# Shaping a Minibinder to a Rhodanese-like Protein

A phenylalanine on a loop is the landmark of this site on the target, a rhodanese-like protein from Thiomicrospira. The binder is a helical miniprotein of 77 residues. All structures and binding outcomes here are computed predictions, not experimental measurements.

Target sequence: MKAIIKPLLAASVMSLALTQPVKAVDHDDLIAVLQDYMEMAAFGDGVITADQLKAMMNEQEIFIIDARQEQDFNQSHIPGAVNIDWRYVLSDLDQIPDDKMIVLYCDTGILSSKAHMALRLVGYDQARVLFNGYSAWSE

Starting binder: SMSLLERIREAEDEAVDILQNPEPPSLESAQAISSAHARAIEAAEAEGVSENTLNHARAFQMFLDEAVDYQEFREAQ

Predicted structure:
Amino acid sequence: MKAIIKPLLAASVMSLALTQPVKAVDHDDLIAVLQDYMEMAAFGDGVITADQLKAMMNEQEIFIIDARQEQDFNQSHIPGAVNIDWRYVLSDLDQIPDDKMIVLYCDTGILSSKAHMALRLVGYDQARVLFNGYSAWSE
Amino acid sequence: SMSLLERIREAEDEAVDILQNPEPPSLESAQAISSAHARAIEAAEAEGVSENTLNHARAFQMFLDEAVDYQEFREAQ
């Protein structure tokens, strides 16, 4: 009878581990993470120019995120860009490589700067944002 | 000789490299970057470079002016 208890105890342990509440975001932990990033951020944090992006594209593989809506992307976009609306960059992390330079843009840089900060906070330290967005791109 | 557009682009690239550094530039350095870019825009304006071409550079100049103001505040403390 004690051998049956081992499987039941193992199932209970696994059930307890599987049913542990998802840790609620601690307010103080969230503030600390944001403070660590924001207080050390450079004034031009993550910003690159269109010329720098063109140079990087010639030197290495760059993962370029068009953070606009699909309609804007379908009309025109930077060659090779992948469309990931800025609101969904964290939902779509499985599409974003962690071993390449990441460059985000929207039309002006306003929305893509929000997505850029979100990616930096979750560990994409090489994420960059195009100054003045697609408006600065000459193609 | 370097075109006026190339001067603008080089000033912008240098400014971005300096401003993305976690160590902020001195006020003097920030002012030098901003002044160099402003002079490049003025030269391009005098030569009749199109307004569409200059609009992006003017947006960048506003960003540089903010960087100067930011460093001015920091050094006044």

The landmark, target Phe43, lies against binder Phe63, Ala67 and Tyr70 in helix 3. Binder helix 1 runs past target Gly44, Val47, Thr49, Asp51 and Gln52. Each variant carries substitutions in the binder and is compared with the parent sequence, the best design so far.

## 1. p.Ala40Gly and p.Asn52Lys

Scoring this pair predicts essentially unchanged binding. Neither binder Ala40 in helix 2 nor Asn52 in helix 3 touches the target steadily, which may explain the indifference, although the variant cannot be placed reliably. The parent sequence stays.

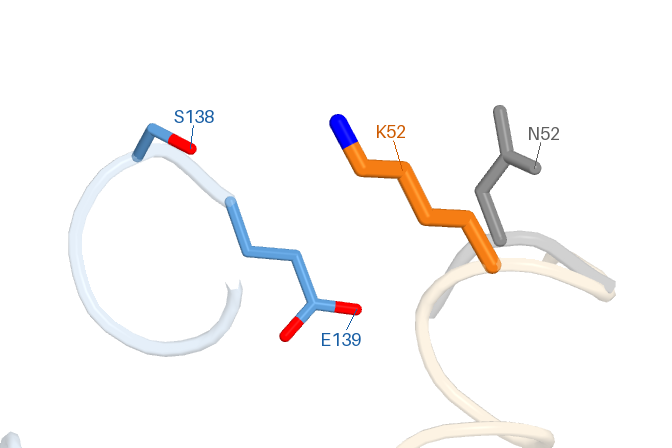
Binder p.Asn52Lys with target Ser138 and Glu139; in close-ups, old side chains are gray, new ones orange and target residues blue. Here and below, any dashes link polar atoms that lie close in one sampled model; the discussion ignores those that don't recur across predictions.

## 2. p.Asp13Phe and p.Phe60Asp

The predicted consequence is weakened binding. Binder Asp13 in helix 1 hydrogen-bonds to target Thr49, which phenylalanine's ring cannot do. Binder Phe60 in helix 3 rests on target Phe131, where aspartate would put charge against a hydrophobic surface. Either could be costly, but the variant's position is uncertain. Both are discarded.

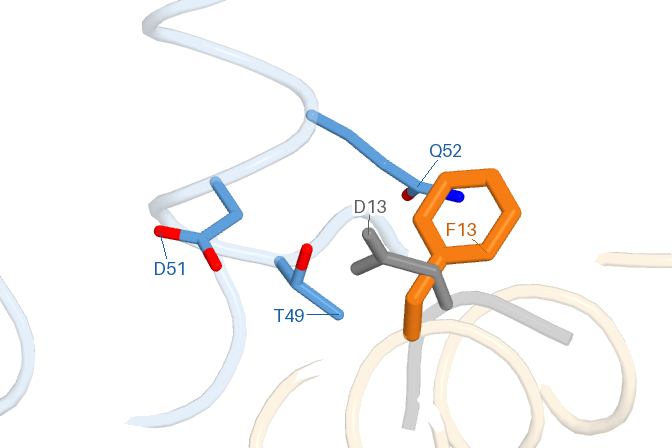
Binder p.Asp13Phe, overlaid on the parent's pose, with target Thr49, Asp51 and Gln52.

## 3. p.Asp13Tyr and p.Leu19Ile

I'd call this pair a predicted loser. Tyrosine may be too bulky for the polar patch around target Thr49. Binder Leu19 in helix 1 shares a backbone hydrogen bond with target Gly44, which isoleucine's branching near the main chain might disturb. No dependable pose tests these ideas, and neither substitution is kept.

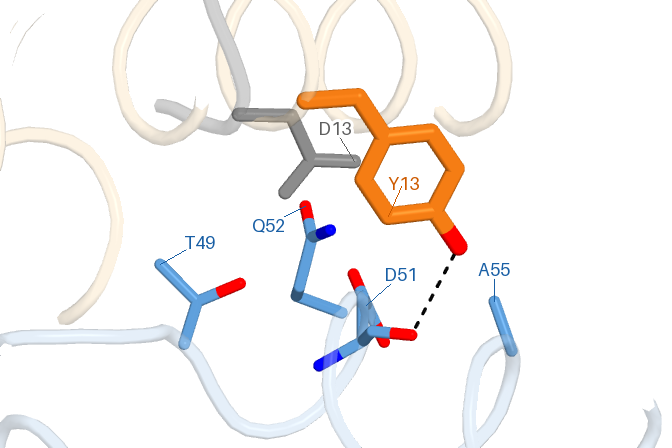
Binder p.Asp13Tyr with target Thr49, Asp51, Gln52 and Ala55.

## 4. p.Glu6Asp and p.Gln20Met

Scoring these substitutions suggests poorer predicted binding. In binder helix 1, Glu6 has no lasting target contact, and Gln20 only grazes target Ala42, Gly44, Val47 and Arg128. Such slight contacts do not explain the loss, and the variant's placement is unresolved. The parent sequence stands.

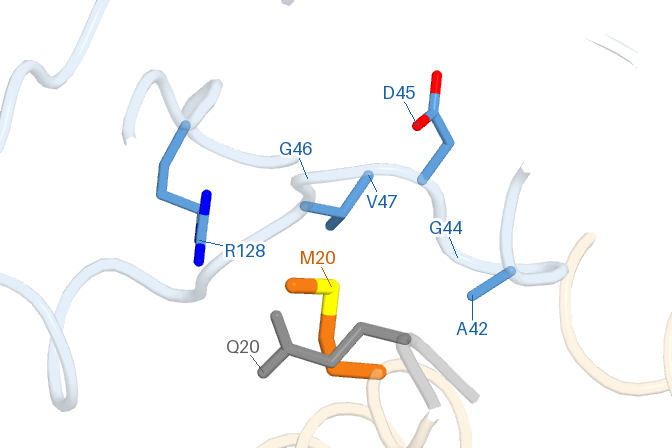
Binder p.Gln20Met with target Ala42, Gly44, Asp45, Gly46, Val47 and Arg128.

## 5. p.His56Asn and p.Ala59Asn

The computed consequence is greatly strengthened binding. In binder helix 3, His56 already hydrogen-bonds to target Asn132 and the Ser135 backbone. Asn56 keeps bonds to both residues and adds others to the Ser135 side chain and Glu139. Binder Asn59 bonds to target Asn132, which alanine only brushed.

Small amides, able to donate and accept hydrogen bonds, appear to suit this polar patch, though their contributions cannot be separated. Elsewhere, binder Asn52 gains a bond to target Ser135, and binder Arg9 moves its salt bridge from target Asp51 to Glu139. This variant becomes the parent sequence.

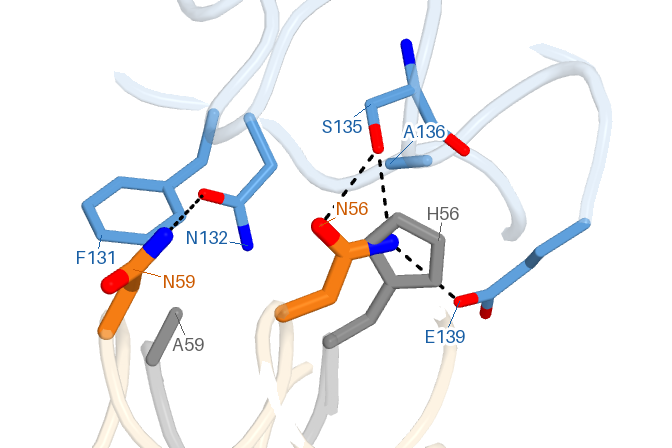
Binder p.His56Asn and p.Ala59Asn with target Phe131, Asn132, Ser135, Ala136 and Glu139.

## 6. p.Asp17Asn and p.Phe63Gln

I'd expect this pair to be a heavy loser. Binder Phe63 lies against target Phe43 and Phe131, and polar glutamine probably replaces that ring poorly. Binder Asp17 in helix 1 hydrogen-bonds to target Gln52, as asparagine could in principle. Without a trustworthy pose, the explanation is tentative. Both are dropped.

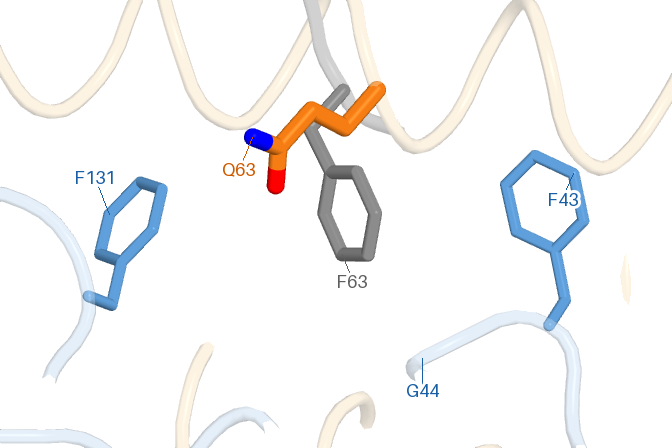
Binder p.Phe63Gln with target Phe43, Gly44 and Phe131.

## 7. p.Phe60Tyr and p.Phe63Leu

Scoring this variant predicts much poorer binding. Both original binder rings contact target Phe131, and Phe63 also meets target Phe43. Tyrosine adds a hydroxyl that may be hard to accommodate, while leucine is hydrophobic but lacks a broad, flat face. The new arrangement is uncertain, and the parent sequence remains.

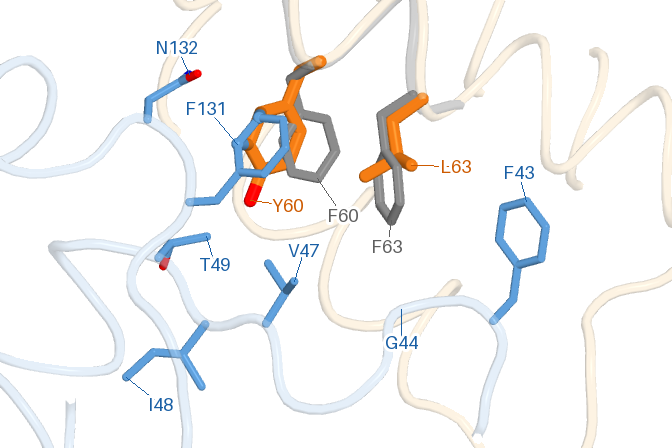
Binder p.Phe60Tyr and p.Phe63Leu with target Phe43, Gly44, Val47, Ile48, Thr49, Phe131 and Asn132.

## 8. p.Glu12Val and p.Leu19Trp

The modelled consequence is sharply weakened binding. Binder residue 12, in helix 1, skims target Thr49 before and after. Binder Trp19 retains the backbone bond to target Gly44 and gains packing on Phe43, but binder Val16 loses target Val47. Binder Arg9 returns to target Asp51, and binder Asn52 trades target Ser135 for Glu139. The larger ring may be shifting the whole binder. Neither substitution is retained.

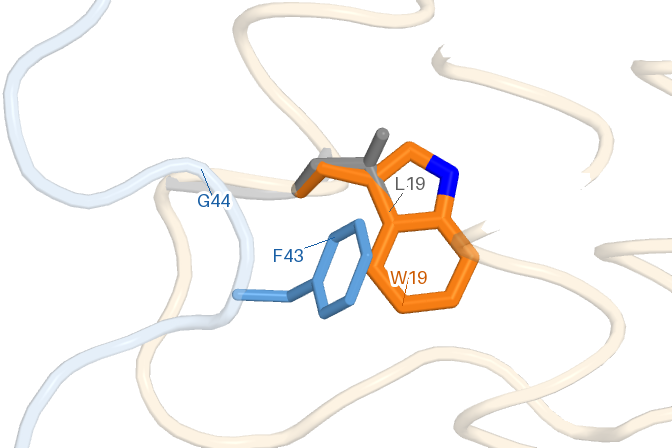
Binder p.Leu19Trp with target Phe43 and Gly44.

## 9. p.Asp13Asn and p.Thr53Ile

I'd call this pair a predicted winner. Binder Asp13 sits close to the like charge of target Asp51. Neutral Asn13 keeps the bond to target Thr49 and the packing on Gln52, and now hydrogen-bonds to Asp51, plausibly turning repulsion into attraction. In binder helix 3, Ile53 packs against target Glu139, which threonine hardly reached. Either may contribute, and the gain comes despite binder Arg9 losing its packing on target Asp51 and its salt bridge to Glu139. Both enter the parent sequence.

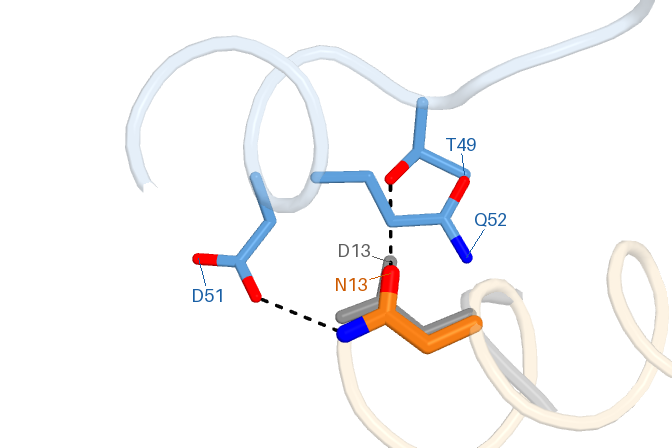
Binder p.Asp13Asn with target Thr49, Asp51 and Gln52.

## 10. p.Asn21Phe and p.Asn56Leu

Scoring these substitutions suggests far poorer modelled binding. Binder Asn21, in a loop, only brushes target Ala42. Leucine resembles binder Asn56 in shape but cannot make its side-chain hydrogen bonds within the patch of target Asn132, Ser135 and Glu139. That is the likelier cause, though no reliable pose emerges. Both are set aside.

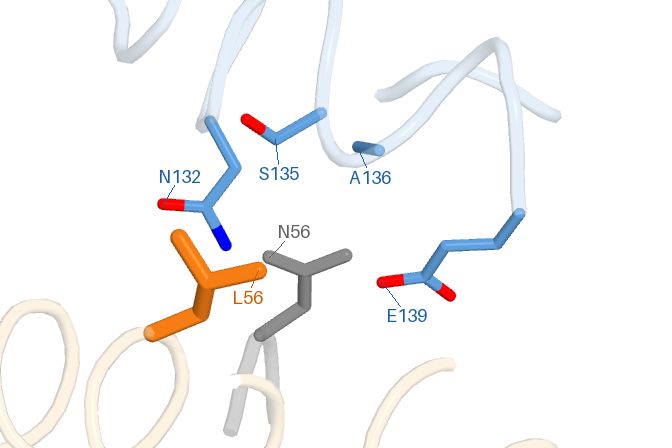
Binder p.Asn56Leu with target Asn132, Ser135, Ala136 and Glu139.

## 11. p.Leu19Asp and p.Ala67Gly

The expected consequence is greatly weakened binding. Aspartate introduces charge where binder Leu19 bonds to the target Gly44 backbone. Glycine removes the methyl group that binder Ala67 rests on target Phe43, and may loosen helix 3. With the variant's position in doubt, these remain inferences. The parent sequence is unchanged.

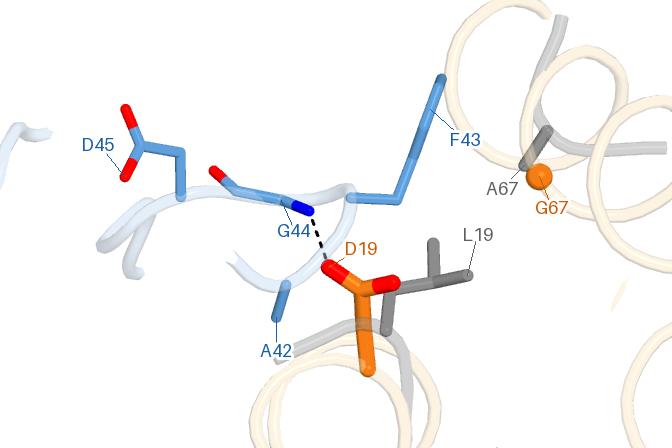
Binder p.Leu19Asp and p.Ala67Gly with target Ala42, Phe43, Gly44 and Asp45.

## 12. p.Ile53Val and p.Phe60Tyr

I'd call this pair a loser by a wide predicted margin. Binder Val53 still meets target Glu139, and binder Tyr60 still meets target Phe131. However, binder Asn13 and Val16 lose their packing on target Gln52 and Val47, respectively. Binder Arg9 regains target Asp51 and Glu139, and binder Leu19 reaches target Phe43. The contacts give no clear cause, although tyrosine at 60 also accompanies the loss in variant 7. Neither is adopted.

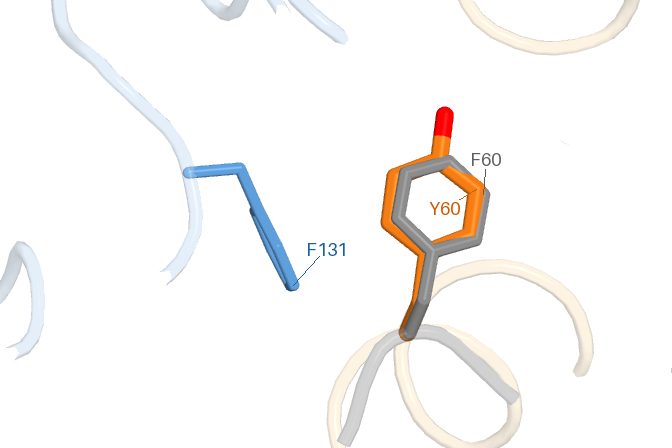
Binder p.Phe60Tyr with target Phe131.

## 13. p.Asn52Lys and p.Phe63Trp

Scoring this variant predicts better binding. Binder Trp63 keeps phenylalanine's contacts with target Phe43 and Phe131 and extends to Gly44 and Val47, apparently filling the hydrophobic surface more completely. Binder Asn52 by now only grazes target Ser135 and Glu139, whereas the longer Lys52 packs on Ser135 and hydrogen-bonds to the backbone and side chain of target Ser138. Binder Asn59 loses its bond to target Asn132.

Lysine brought no gain in variant 1, but its partner substitution and parent differed, so tryptophan cannot take sole credit. Both join the parent sequence.

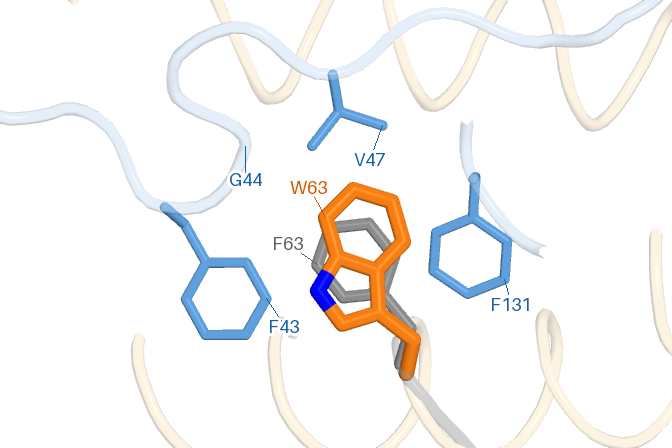
Binder p.Phe63Trp with target Phe43, Gly44, Val47 and Phe131.

## 14. p.Glu12Ile and p.Trp63Met

The predicted consequence is much weaker binding. Binder Glu12 scarcely meets target Thr49, whereas binder Trp63 spans the surface from target Phe43 to Phe131. Slim, flexible methionine probably cannot cover it, consistent with the losses involving glutamine and leucine here. The pose is uncertain, and both substitutions are rejected.

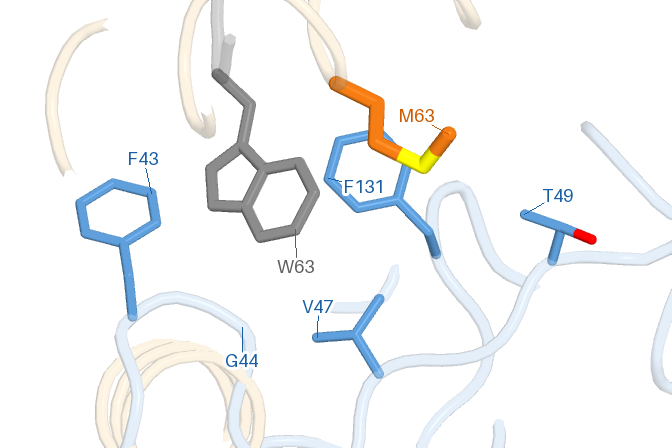
Binder p.Trp63Met, overlaid on the parent's pose, with target Phe43, Gly44, Val47, Thr49 and Phe131.

## 15. p.Asn13Val and p.Asn59His

I'd expect this pair to be a loser. Binder Val13 still packs on target Gln52 but gives up asparagine's hydrogen bonds to target Thr49, Asp51 and Gln52, the probable cost. Binder His59 bonds to target Asn132, which Asn59 now merely brushes, and binder Arg9 recovers its salt bridge to target Glu139. These gains seem insufficient, and the parent sequence holds.

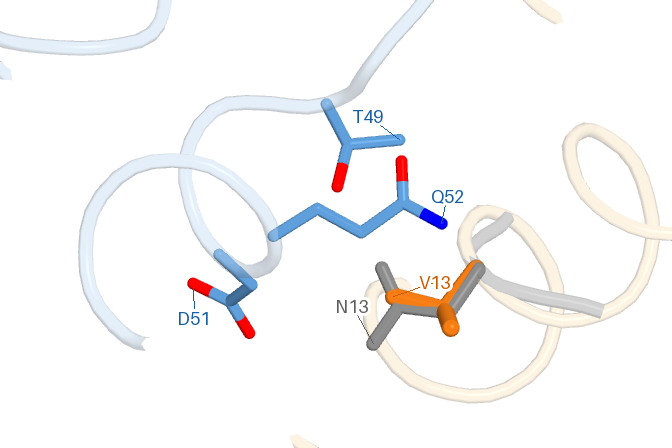
Binder p.Asn13Val with target Thr49, Asp51 and Gln52.

## 16. p.Lys52Arg and p.Tyr70Lys

Scoring this pair suggests far poorer predicted binding. Arginine preserves the charge of binder Lys52, but its wider tip may fit less well at target Ser135 and Ser138. Lysine at binder position 70 removes a ring that lies against target Phe43. No dependable pose distinguishes these possibilities, and neither substitution is kept.

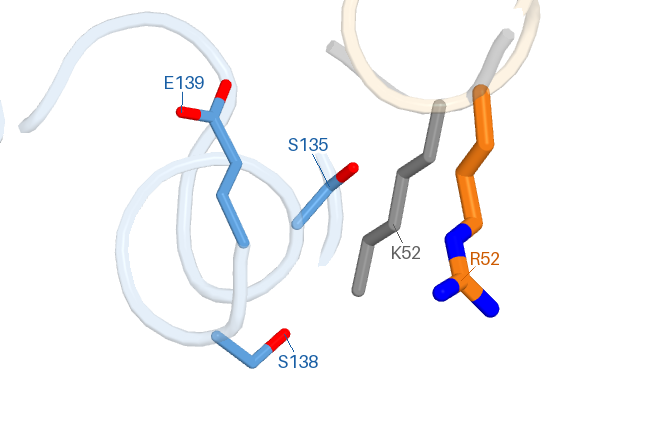
Binder p.Lys52Arg, overlaid on the parent's pose, with target Ser135, Ser138 and Glu139.

## The resulting design

The best design is variant 13, carrying p.Asp13Asn, p.Asn52Lys, p.Thr53Ile, p.His56Asn, p.Ala59Asn and p.Phe63Trp. It is predicted to bind far better than the starting design, and its interface is modelled with confidence.

Final binder: SMSLLERIREAENEAVDILQNPEPPSLESAQAISSAHARAIEAAEAEGVSEKILNNARNFQMWLDEAVDYQEFREAQ

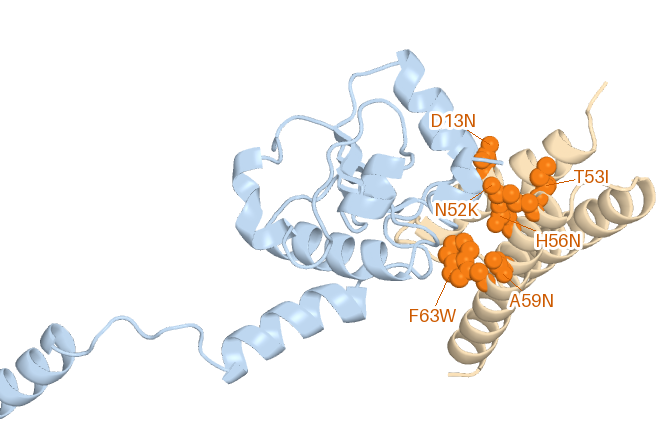
The final complex, with the target pale blue, the binder pale orange and side chains that differ from the start as orange spheres.

## What this target wants

Over target Phe43, Gly44, Val47 and Phe131, the predictions favor a large aromatic at binder position 63, with tryptophan in the best design, supported by Phe60, Ala67 and Tyr70. Binder Val16 packs on target Val47 and Thr49, and binder Leu19 supplies a backbone bond to target Gly44.

At the polar patches, they favor small neutral amides: binder Asn13 for target Thr49, Asp51 and Gln52, and binder Asn56 for target Asn132, Ser135 and Glu139. Binder Asp17, Lys52 and Ile53 add contacts with target Gln52, Ser138 and Glu139, respectively.

The predictions discourage nonaromatic residues at binder position 63, added polarity at 60, hydrophobic residues at 13 or 56, replacement of Leu19, and negative charge beside target Asp51. A salt bridge from binder Arg9 appears dispensable. Because every substitution is tested with a partner, these preferences are inferences, firmest where several variants agree.